# Editing a minibinder against a RelE/ParE family toxin

The surface this binder covers is made mostly of beta strands, with a patch of leucine and isoleucine side chains among many arginines and lysines and a few acidic residues. It belongs to a RelE/ParE family toxin from a type II toxin-antitoxin system in Euryarchaeota.

Target sequence: MTYRVKIHKQVVKALQSLPKAHYRRFLEFRDILEYEPVPREKFDVIKLEGTGDLDLYRARLGDYRVIYSVNWKDKVIKILKLKPRGRAYK

The starting minibinder, 90 residues long: HLRDFEFARQFKTLPEKMRRKAGEMERKARELAKKLGVTIDEFIVLIDEEKDVAFVYIDFDPEDFEGKSEEEVQSIVKQVFDLVERILKQ

Structure prediction before any mutation:
């Protein structure tokens, strides 16, 4: 069975300004999440927090990081934030 | 040093309370981090309205952790998140 992926409206807005290659990688990531909620090898996913009911993860998509949650019981994934990798020093 | 310094913690809370407290949490967390000799690059509050759960995600500037032991790192992180929790419970 698959997971339902929901994208937070601020992420939808941020996607509009992504470079084309980053946008394509995001779509690949979203499609993979439907079948593999924690794709560690392809996207360098780490678990940030959680008790096994609602867990928070961070994935790397080249120059961007994606923060998302997995609700294991309801089989819902929420993509919550896109952010530049590692740095906000400007 | 090539390590990321990103951390999150889950809080059981009503969404409106978290929204009300988020600004103070970020401001005081950044203040405390500065006093401890580190910089918060990103402070994000992620609210799950359906579960009455929020995550606070904090990304630190890795350069400020150069030369710190793991015990020092964990102590700084704990102090920052303990402050966040205290503000939430006010």
């Amino acid at each position: 069975m698959t997971y339902r992926v929901k994208i937070h409206k601020q992420v939808v807005k941020a996607l509009q300004s992504l470079p084309k290659a980053h946008y394509r990688r995001f779509l690949e990531f979203r499609d993979i999440l439907e079948y593999e909620p924690v794709p560690r090898e392809k996207f360098d996913v780490i678990k940030l927090e959680g008790t096994g009911d609602l867990d928070l993860y961070r994935a790397r998509l080249g120059d961007y990081r994606v923060i998302y949650s997995v609700n294991w019981k309801d089989k819902v994934i929420k993509i919550l934030k896109l952010k530049p990798r590692g740095r906000a020093y400007k | 040093h090539l390590r990321d310094f990103e951390f999150a913690r889950q809080f059981k809370t009503l969404p409106e309370k978290m929204r009300r407290k988020a600004g103070e949490m970020e401001r005081k967390a950044r203040e405390l981090a500065k006093k401890l000799g580190v910089t918060i690059d990103e402070f994000i509050v992620l609210i799950d309205e359906e579960k009455d759960v929020a995550f606070v995600y904090i990304d630190f500037d890795p350069e400020d952790f150069e030369g710190k032991s793991e015990e020092e790192v964990q102590s700084i992180v704990k102090q920052v998140f303990d402050l966040v929790e205290r503000i939430l419970k006010q």

The binder meets the toxin through three strands and nearby loops. Each mutant is built on the working design, meaning the best binder so far, and is compared with it. All structures and outcomes here are computed from models of the interface rather than measured.

## D4E/E6A

The binder's Asp4, in a loop, forms salt bridges with target Arg58 and Arg60. Its Glu6, on strand 1, pairs with target Arg58 and Arg65. What happens when the first lengthens to glutamate and the second shrinks to alanine?

Prediction: The mutant scores below the starting design. Glu4 also reaches target Arg65, but Ala6 has no stable contact. The binder shifts, losing salt bridges to target Lys78 and Asp74. A longer acid in the loop may be unable to stand in for the one on the strand.

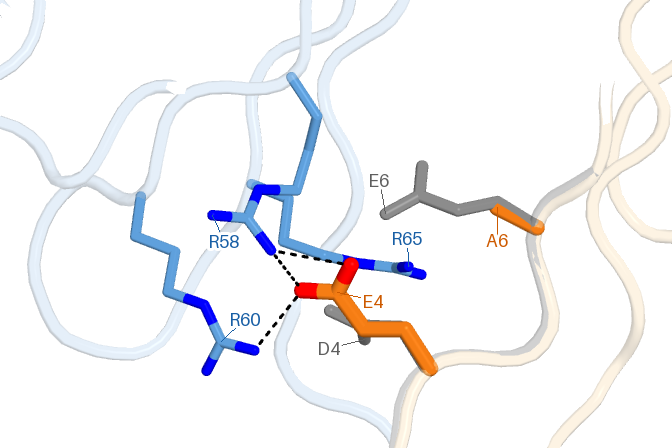
D4E/E6A near target Arg58, Arg60 and Arg65, with the old binder overlaid on the new pose, old side chains in gray, new ones in orange and target residues in blue. Each close-up shows one of several predicted models, with close polar atoms joined by dashes; the text goes by what most predictions agree on, which may be fewer bonds.

## F55R/D59Q

On binder strand 3, Phe55 rests against target Glu49, Leu54 and Leu56, while the binder's Asp59 pairs with target Arg65 and Lys83. How do arginine and glutamine fare in their places?

Prediction: Predicted binding is much weaker. The model finds no reliable placement for the binder, so new contacts cannot be read. Losing hydrophobic packing and losing an acid beside basic residues could both contribute.

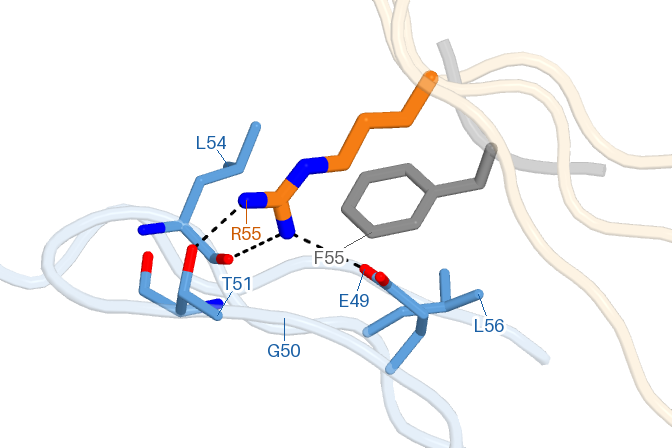
F55R with target Glu49, Gly50, Thr51, Leu54 and Leu56.

## Q10F/V53Y

The binder's Gln10, on strand 1, lies against target Glu49 and makes a backbone hydrogen bond to it. Its Val53, on strand 3, touches target Leu54. What if both become aromatic?

Prediction: Predicted affinity rises, and this mutant becomes the working design. Phe10 keeps the old contacts and adds target Thr51, while Tyr53 stays on target Leu54. The rings probably cover more surface, though their contributions cannot be separated.

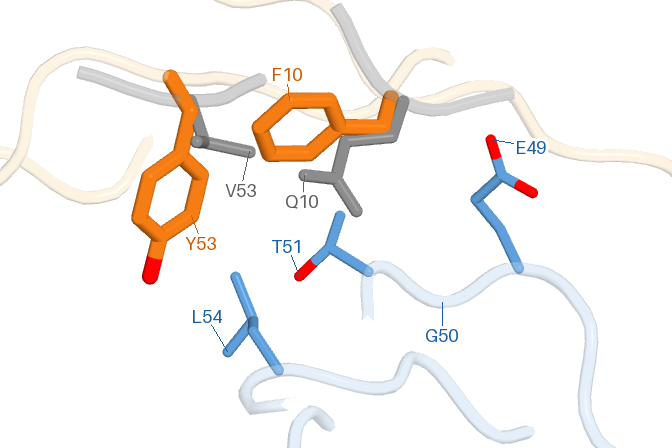
Q10F/V53Y with target Glu49, Gly50, Thr51 and Leu54.

## F55N

The ring of binder Phe55 covers target Glu49, Leu54 and Leu56. What does a small, polar asparagine do here as the only edit?

Prediction: The edit is computed to be strongly unfavorable. Asn55 only grazes target Glu49 and no longer meets the leucines, which suggests that this patch needs a large nonpolar partner.

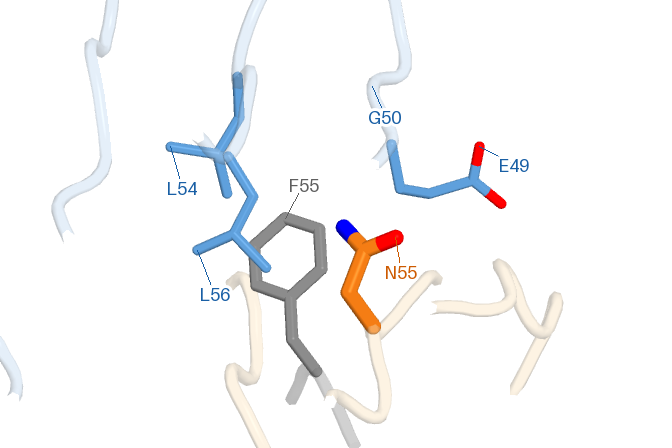
F55N beside target Glu49, Gly50, Leu54 and Leu56.

## I44T

Ile44, on binder strand 2, leans on target Lys81. Threonine is similarly branched, but smaller and with a hydroxyl group. How does the exchange go?

Prediction: The mutant scores above the working design and replaces it. Thr44 still touches target Lys81, and binder Glu42 now lies against that lysine and forms a salt bridge with it. A smaller, more polar neighbor may make it easier for the charges to meet.

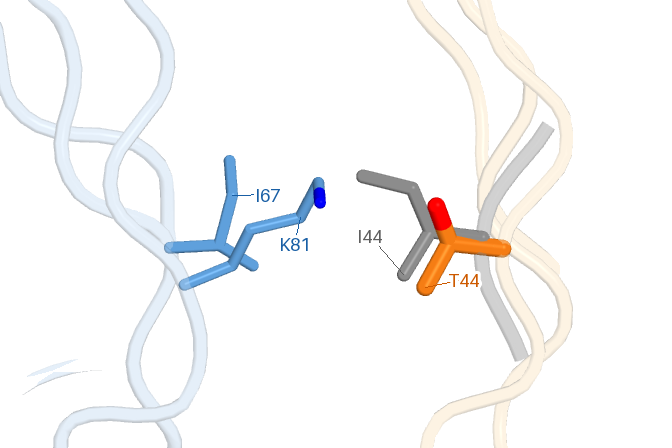
I44T with target Ile67 and Lys81.

## E6Q/F55L

Binder Glu6 pairs with target Arg58 and Arg65, and binder Phe55 spans target Glu49, Leu54 and Leu56. What follows from making the acid a neutral amide and the ring a leucine?

Prediction: Predicted affinity falls sharply. Gln6 touches target Arg58 without the salt bridges, and Leu55 reaches only target Leu56. Binder Phe10 now meets target Leu54 and Leu56 but loses its backbone hydrogen bond. The missing charge and the smaller hydrophobic side chain are both plausible causes.

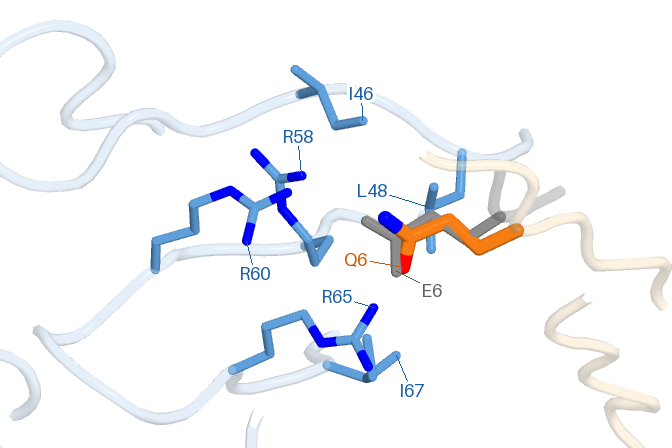
E6Q among target Ile46, Leu48, Arg58, Arg60, Arg65 and Ile67.

## A8S/F10L

On binder strand 1, Ala8 sits against target Leu48, and Phe10 against target Glu49 and Thr51. What is the effect of substituting serine and leucine, respectively?

Prediction: This pair scores far below the working design. Ser8 hydrogen bonds to the backbone of target Leu48, while Leu10 keeps its hold on target Glu49 but loses Thr51. The new bond may not repay the cost of lost packing and of placing a hydroxyl in nonpolar surroundings.

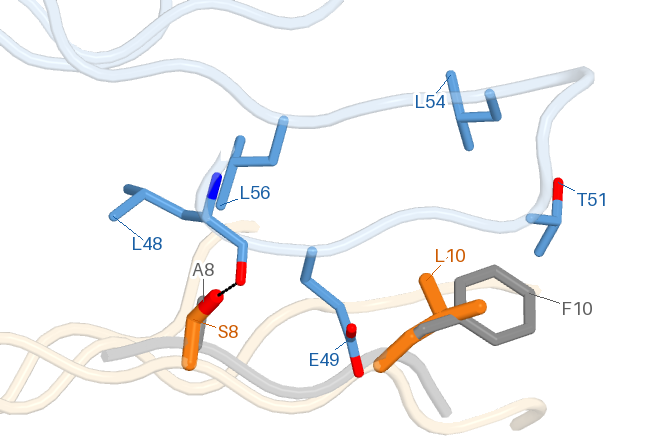
A8S/F10L with target Leu48, Glu49, Thr51, Leu54 and Leu56.

## A8M/D41E

Binder Ala8 offers just a methyl group to target Leu48, and Asp41, on binder strand 2, pairs with target Arg87. What if both side chains grow longer?

Prediction: Computed binding is far weaker. Met8 reaches target Leu56, Ile67 and Leu80, and Glu41 pairs with target Arg87 and Lys90. The binder shifts, however, and its Phe10 loses the backbone hydrogen bond while its Glu6 loses the salt bridge to target Arg58. Methionine may be too bulky for the original fit, though it is not tested alone.

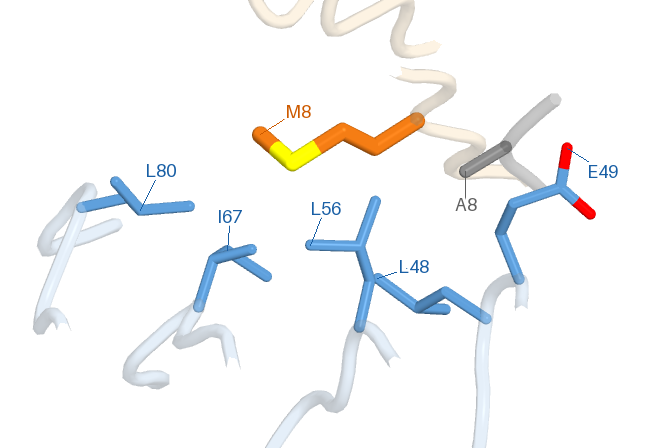
A8M with target Leu48, Glu49, Leu56, Ile67 and Leu80.

## D4W/D41Y

In the working design, binder Asp4 pairs with target Arg58, Arg60 and Arg65, and binder Asp41 with target Arg87. How do aromatic rings compare with these acids?

Prediction: The combination is computed to be unfavorable. Trp4 lies on target Ile46, and Tyr41 touches and hydrogen bonds to target Arg87. Giving up both acids beside a basic surface may be the cost, or the bulky rings may fit poorly.

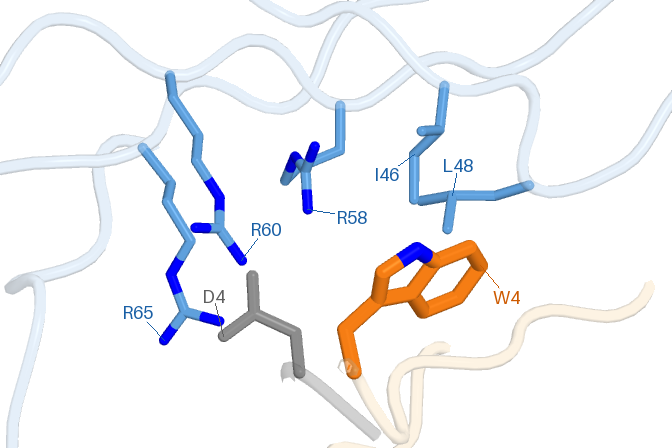
D4W near target Ile46, Leu48, Arg58, Arg60 and Arg65.

## H1E/F10N

His1, at the binder's N-terminus, only brushes target Arg85, while binder Phe10 contacts target Glu49 and Thr51. What do glutamate and asparagine bring to these positions?

Prediction: Predicted affinity falls. Glu1 finds no lasting partner, and Asn10 keeps the same partners as the ring, backbone hydrogen bond included. The contacts do not explain the drop.

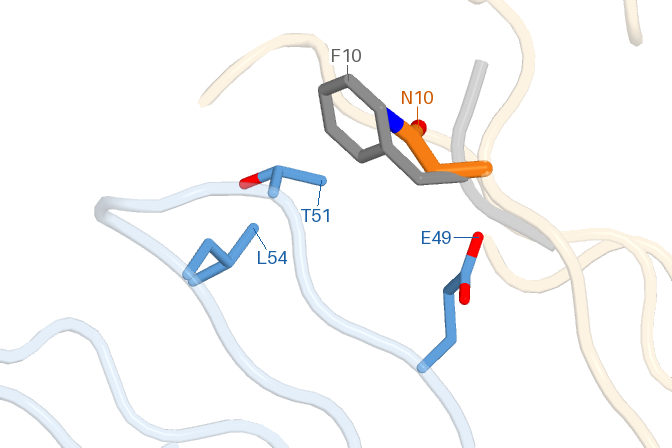
F10N beside target Glu49, Thr51 and Leu54.

## D41L

Binder Asp41 forms a salt bridge with target Arg87. What happens when leucine, similar in shape but uncharged, takes its place?

Prediction: The mutant scores about level with the working design and is not carried forward. Leu41 hardly meets target Arg87, so this salt bridge seems to contribute little.

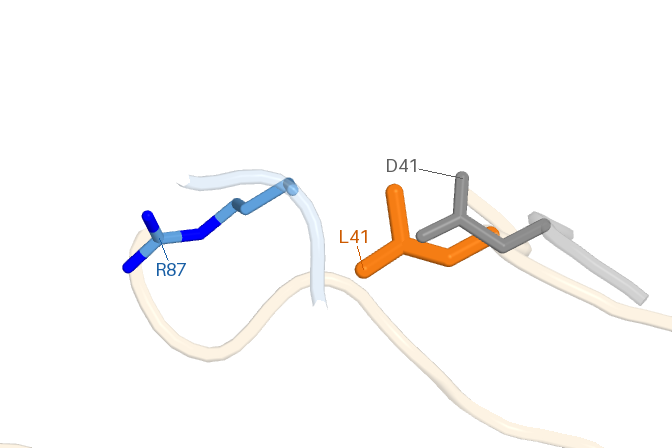
D41L with target Arg87.

## F10W/Y57R

Binder Phe10 lies on target Glu49 and Thr51. Tyr57, on binder strand 3, contacts target Leu48, Ile67 and Lys83. How does the design respond to tryptophan at the first position and arginine at the second?

Prediction: Predicted binding is much weaker. Trp10 preserves the existing contacts. Arg57 still touches target Ile67 but loses Leu48, and its positive charge sits close to target Arg65 and Lys83. Repulsion and lost packing are the likely reasons, although a cost from tryptophan cannot be excluded.

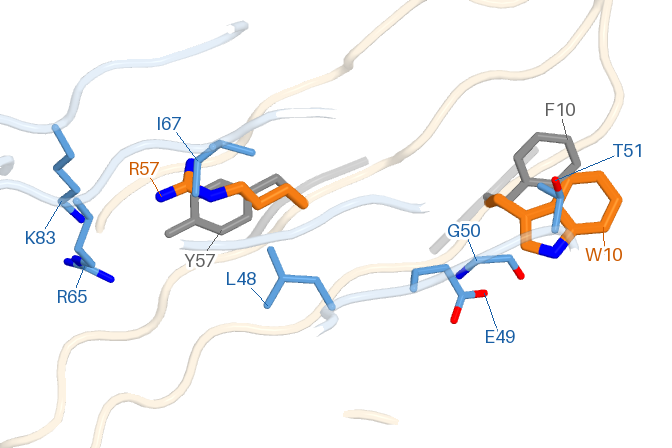
F10W/Y57R with target Leu48, Glu49, Gly50, Thr51, Arg65, Ile67 and Lys83.

## D41K

This edit reverses the charge of binder Asp41, the partner of target Arg87. What does a lysine do there?

Prediction: Predicted affinity is essentially unchanged, and the working design keeps its aspartate. Lys41 hydrogen bonds to the backbone of target Gly86 instead. Beside this target loop, a flexible side chain probably has room to avoid a like charge.

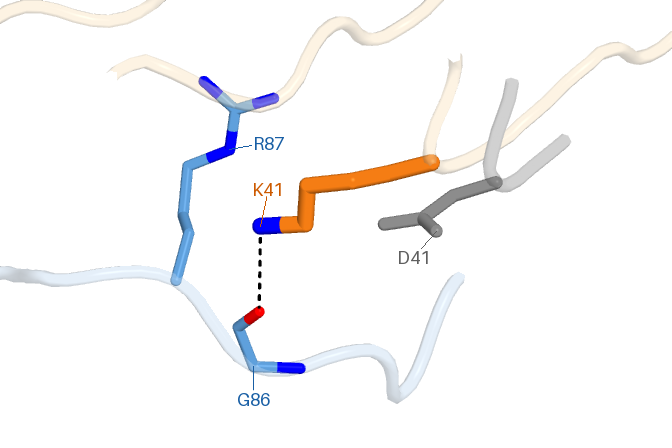
D41K beside target Gly86 and Arg87.

## D4S

Binder Asp4 makes salt bridges with target Arg58, Arg60 and Arg65. What if it becomes a small, neutral serine?

Prediction: The edit is computed to be roughly neutral and is not kept. Ser4 makes only glancing contact with target Ile46, Arg58 and Arg60. The lost salt bridges apparently add little overall, perhaps because water competes well for these charges.

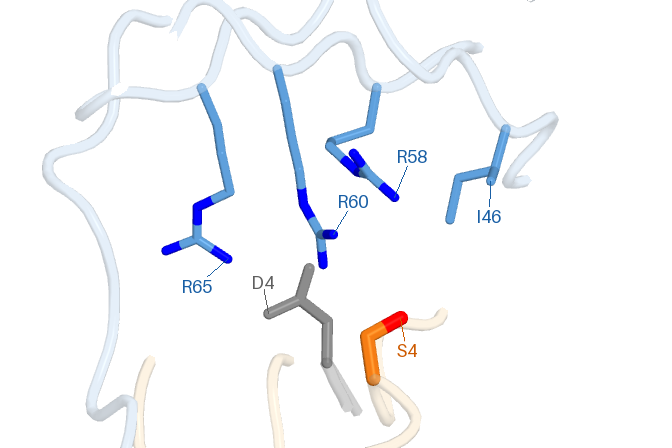
D4S near target Ile46, Arg58, Arg60 and Arg65.

## E42D/F55W

Glu42, on binder strand 2, lies along target Lys81 and Lys83 and pairs with their charges. Binder Phe55 covers target Glu49, Leu54 and Leu56. What comes of a shorter acid and a larger ring?

Prediction: Predicted binding is stronger, and both edits enter the working design. Asp42 keeps the salt bridges, and Trp55 adds contact with target Asp55. Target Lys81 also gains a hydrogen bond with binder Thr44 and contact with binder Tyr57. Either a better fit around the lysine or the broader ring could account for the gain.

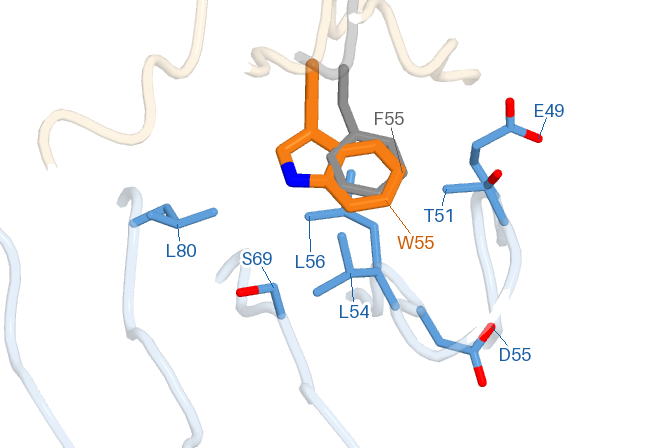
F55W with target Glu49, Thr51, Leu54, Asp55, Leu56, Ser69 and Leu80.

## W55F

Binder Trp55 touches target Glu49, Leu54, Asp55 and Leu56. What happens if phenylalanine returns while binder Asp42 stays?

Prediction: The two versions score about the same, and tryptophan remains in the working design. Phe55 gives up only the contact with target Asp55. Either ring seems adequate, which points to E42D as the main source of the preceding gain.

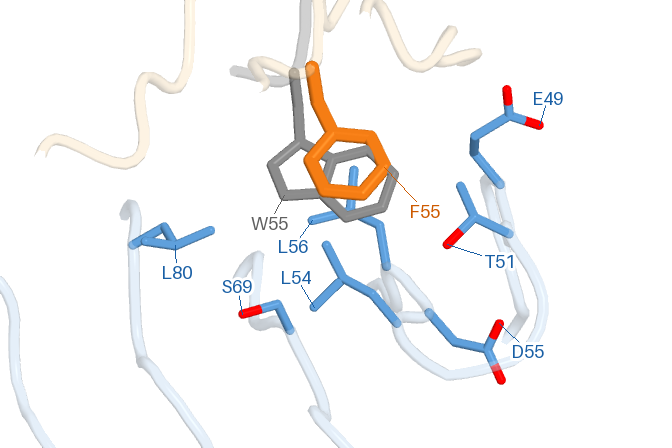
W55F with target Glu49, Thr51, Leu54, Asp55, Leu56, Ser69 and Leu80.

## I47Q/W55R

Ile47, on binder strand 2, just skims target His8, while binder Trp55 lies across target Glu49 and Leu54 through Leu56. How do glutamine and arginine compare?

Prediction: The mutant scores below the working design. Gln47 remains marginal to the interface. Arg55 forms a salt bridge with target Glu49, hydrogen bonds to the backbone of target Leu54 and still touches the leucines. These polar bonds probably fall short of replacing an aromatic face, though I47Q may share the cost.

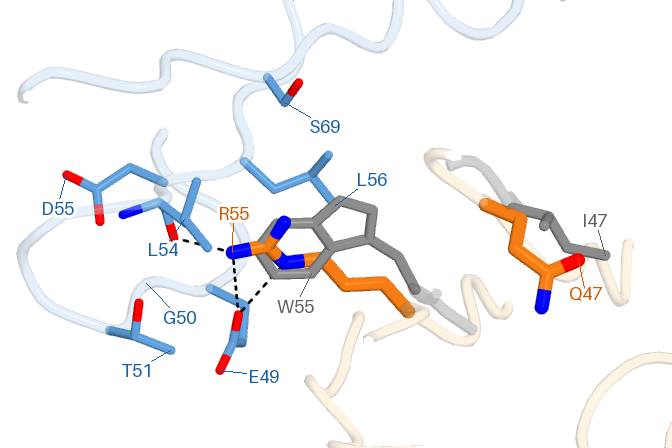
I47Q/W55R with target Glu49, Gly50, Thr51, Leu54, Asp55, Leu56 and Ser69.

## E6D/L46V

Binder Glu6 lies against target Arg58 and pairs with it and with Arg65. Leu46, on binder strand 2, touches target Leu80. What if each is shortened by one carbon?

Prediction: Predicted affinity falls steeply. Asp6 keeps the salt bridges but no longer lies against target Arg58, and Val46 still meets target Leu80. Such modest contact changes do not explain so large a drop, though side-chain reach may matter at either position.

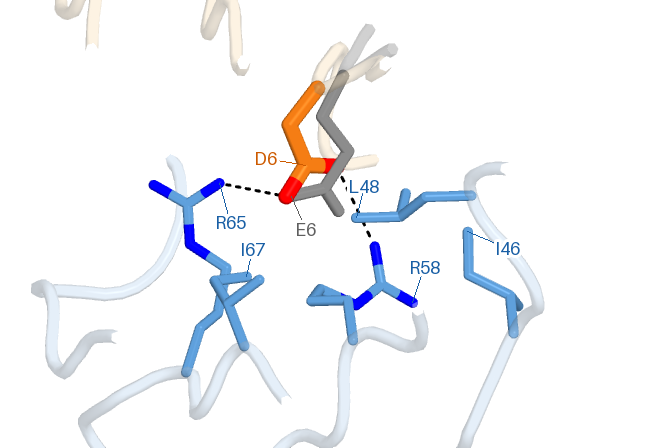
E6D among target Ile46, Leu48, Arg58, Arg65 and Ile67.

## What this target wants from a binder

The best design overall carries Q10F/E42D/I44T/V53Y/F55W. It scores far above the starting binder, and its interface is predicted with confidence.

Final sequence: HLRDFEFARFFKTLPEKMRRKAGEMERKARELAKKLGVTIDDFTVLIDEEKDYAWVYIDFDPEDFEGKSEEEVQSIVKQVFDLVERILKQ

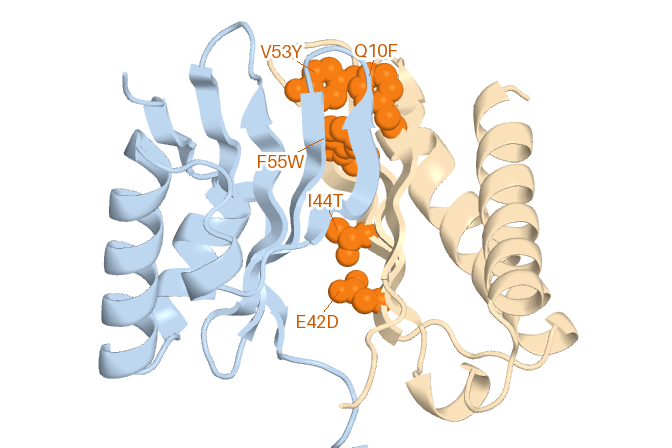
The whole final complex, with the target in pale blue, the binder in pale orange and side chains that differ from the start as orange spheres.

The predictions favor aromatic cover for the target's hydrophobic patch. The clearest case is binder position 55, where phenylalanine or tryptophan suits target Leu54 and Leu56. Paired edits give less direct support to binder Phe10, Tyr53 and Tyr57, to Leu46, and to a small Ala8 against target Leu48.

They also favor acids facing the basic residues on the target's strands. Binder Asp42, with Thr44 beside it, suits target Lys81 and Lys83. Binder Glu6 and Asp59 look worth keeping, since every mutant that changes them scores lower, although neither is edited alone. Other salt bridges seem dispensable: binder position 4 tolerates serine, and position 41 tolerates leucine or lysine.

The predictions argue most directly against a small polar residue at binder position 55. More tentatively, they disfavor arginine at 55 or 57, a bulky or polar residue at 8, a nonaromatic one at 10, and shorter side chains at 6 and 46.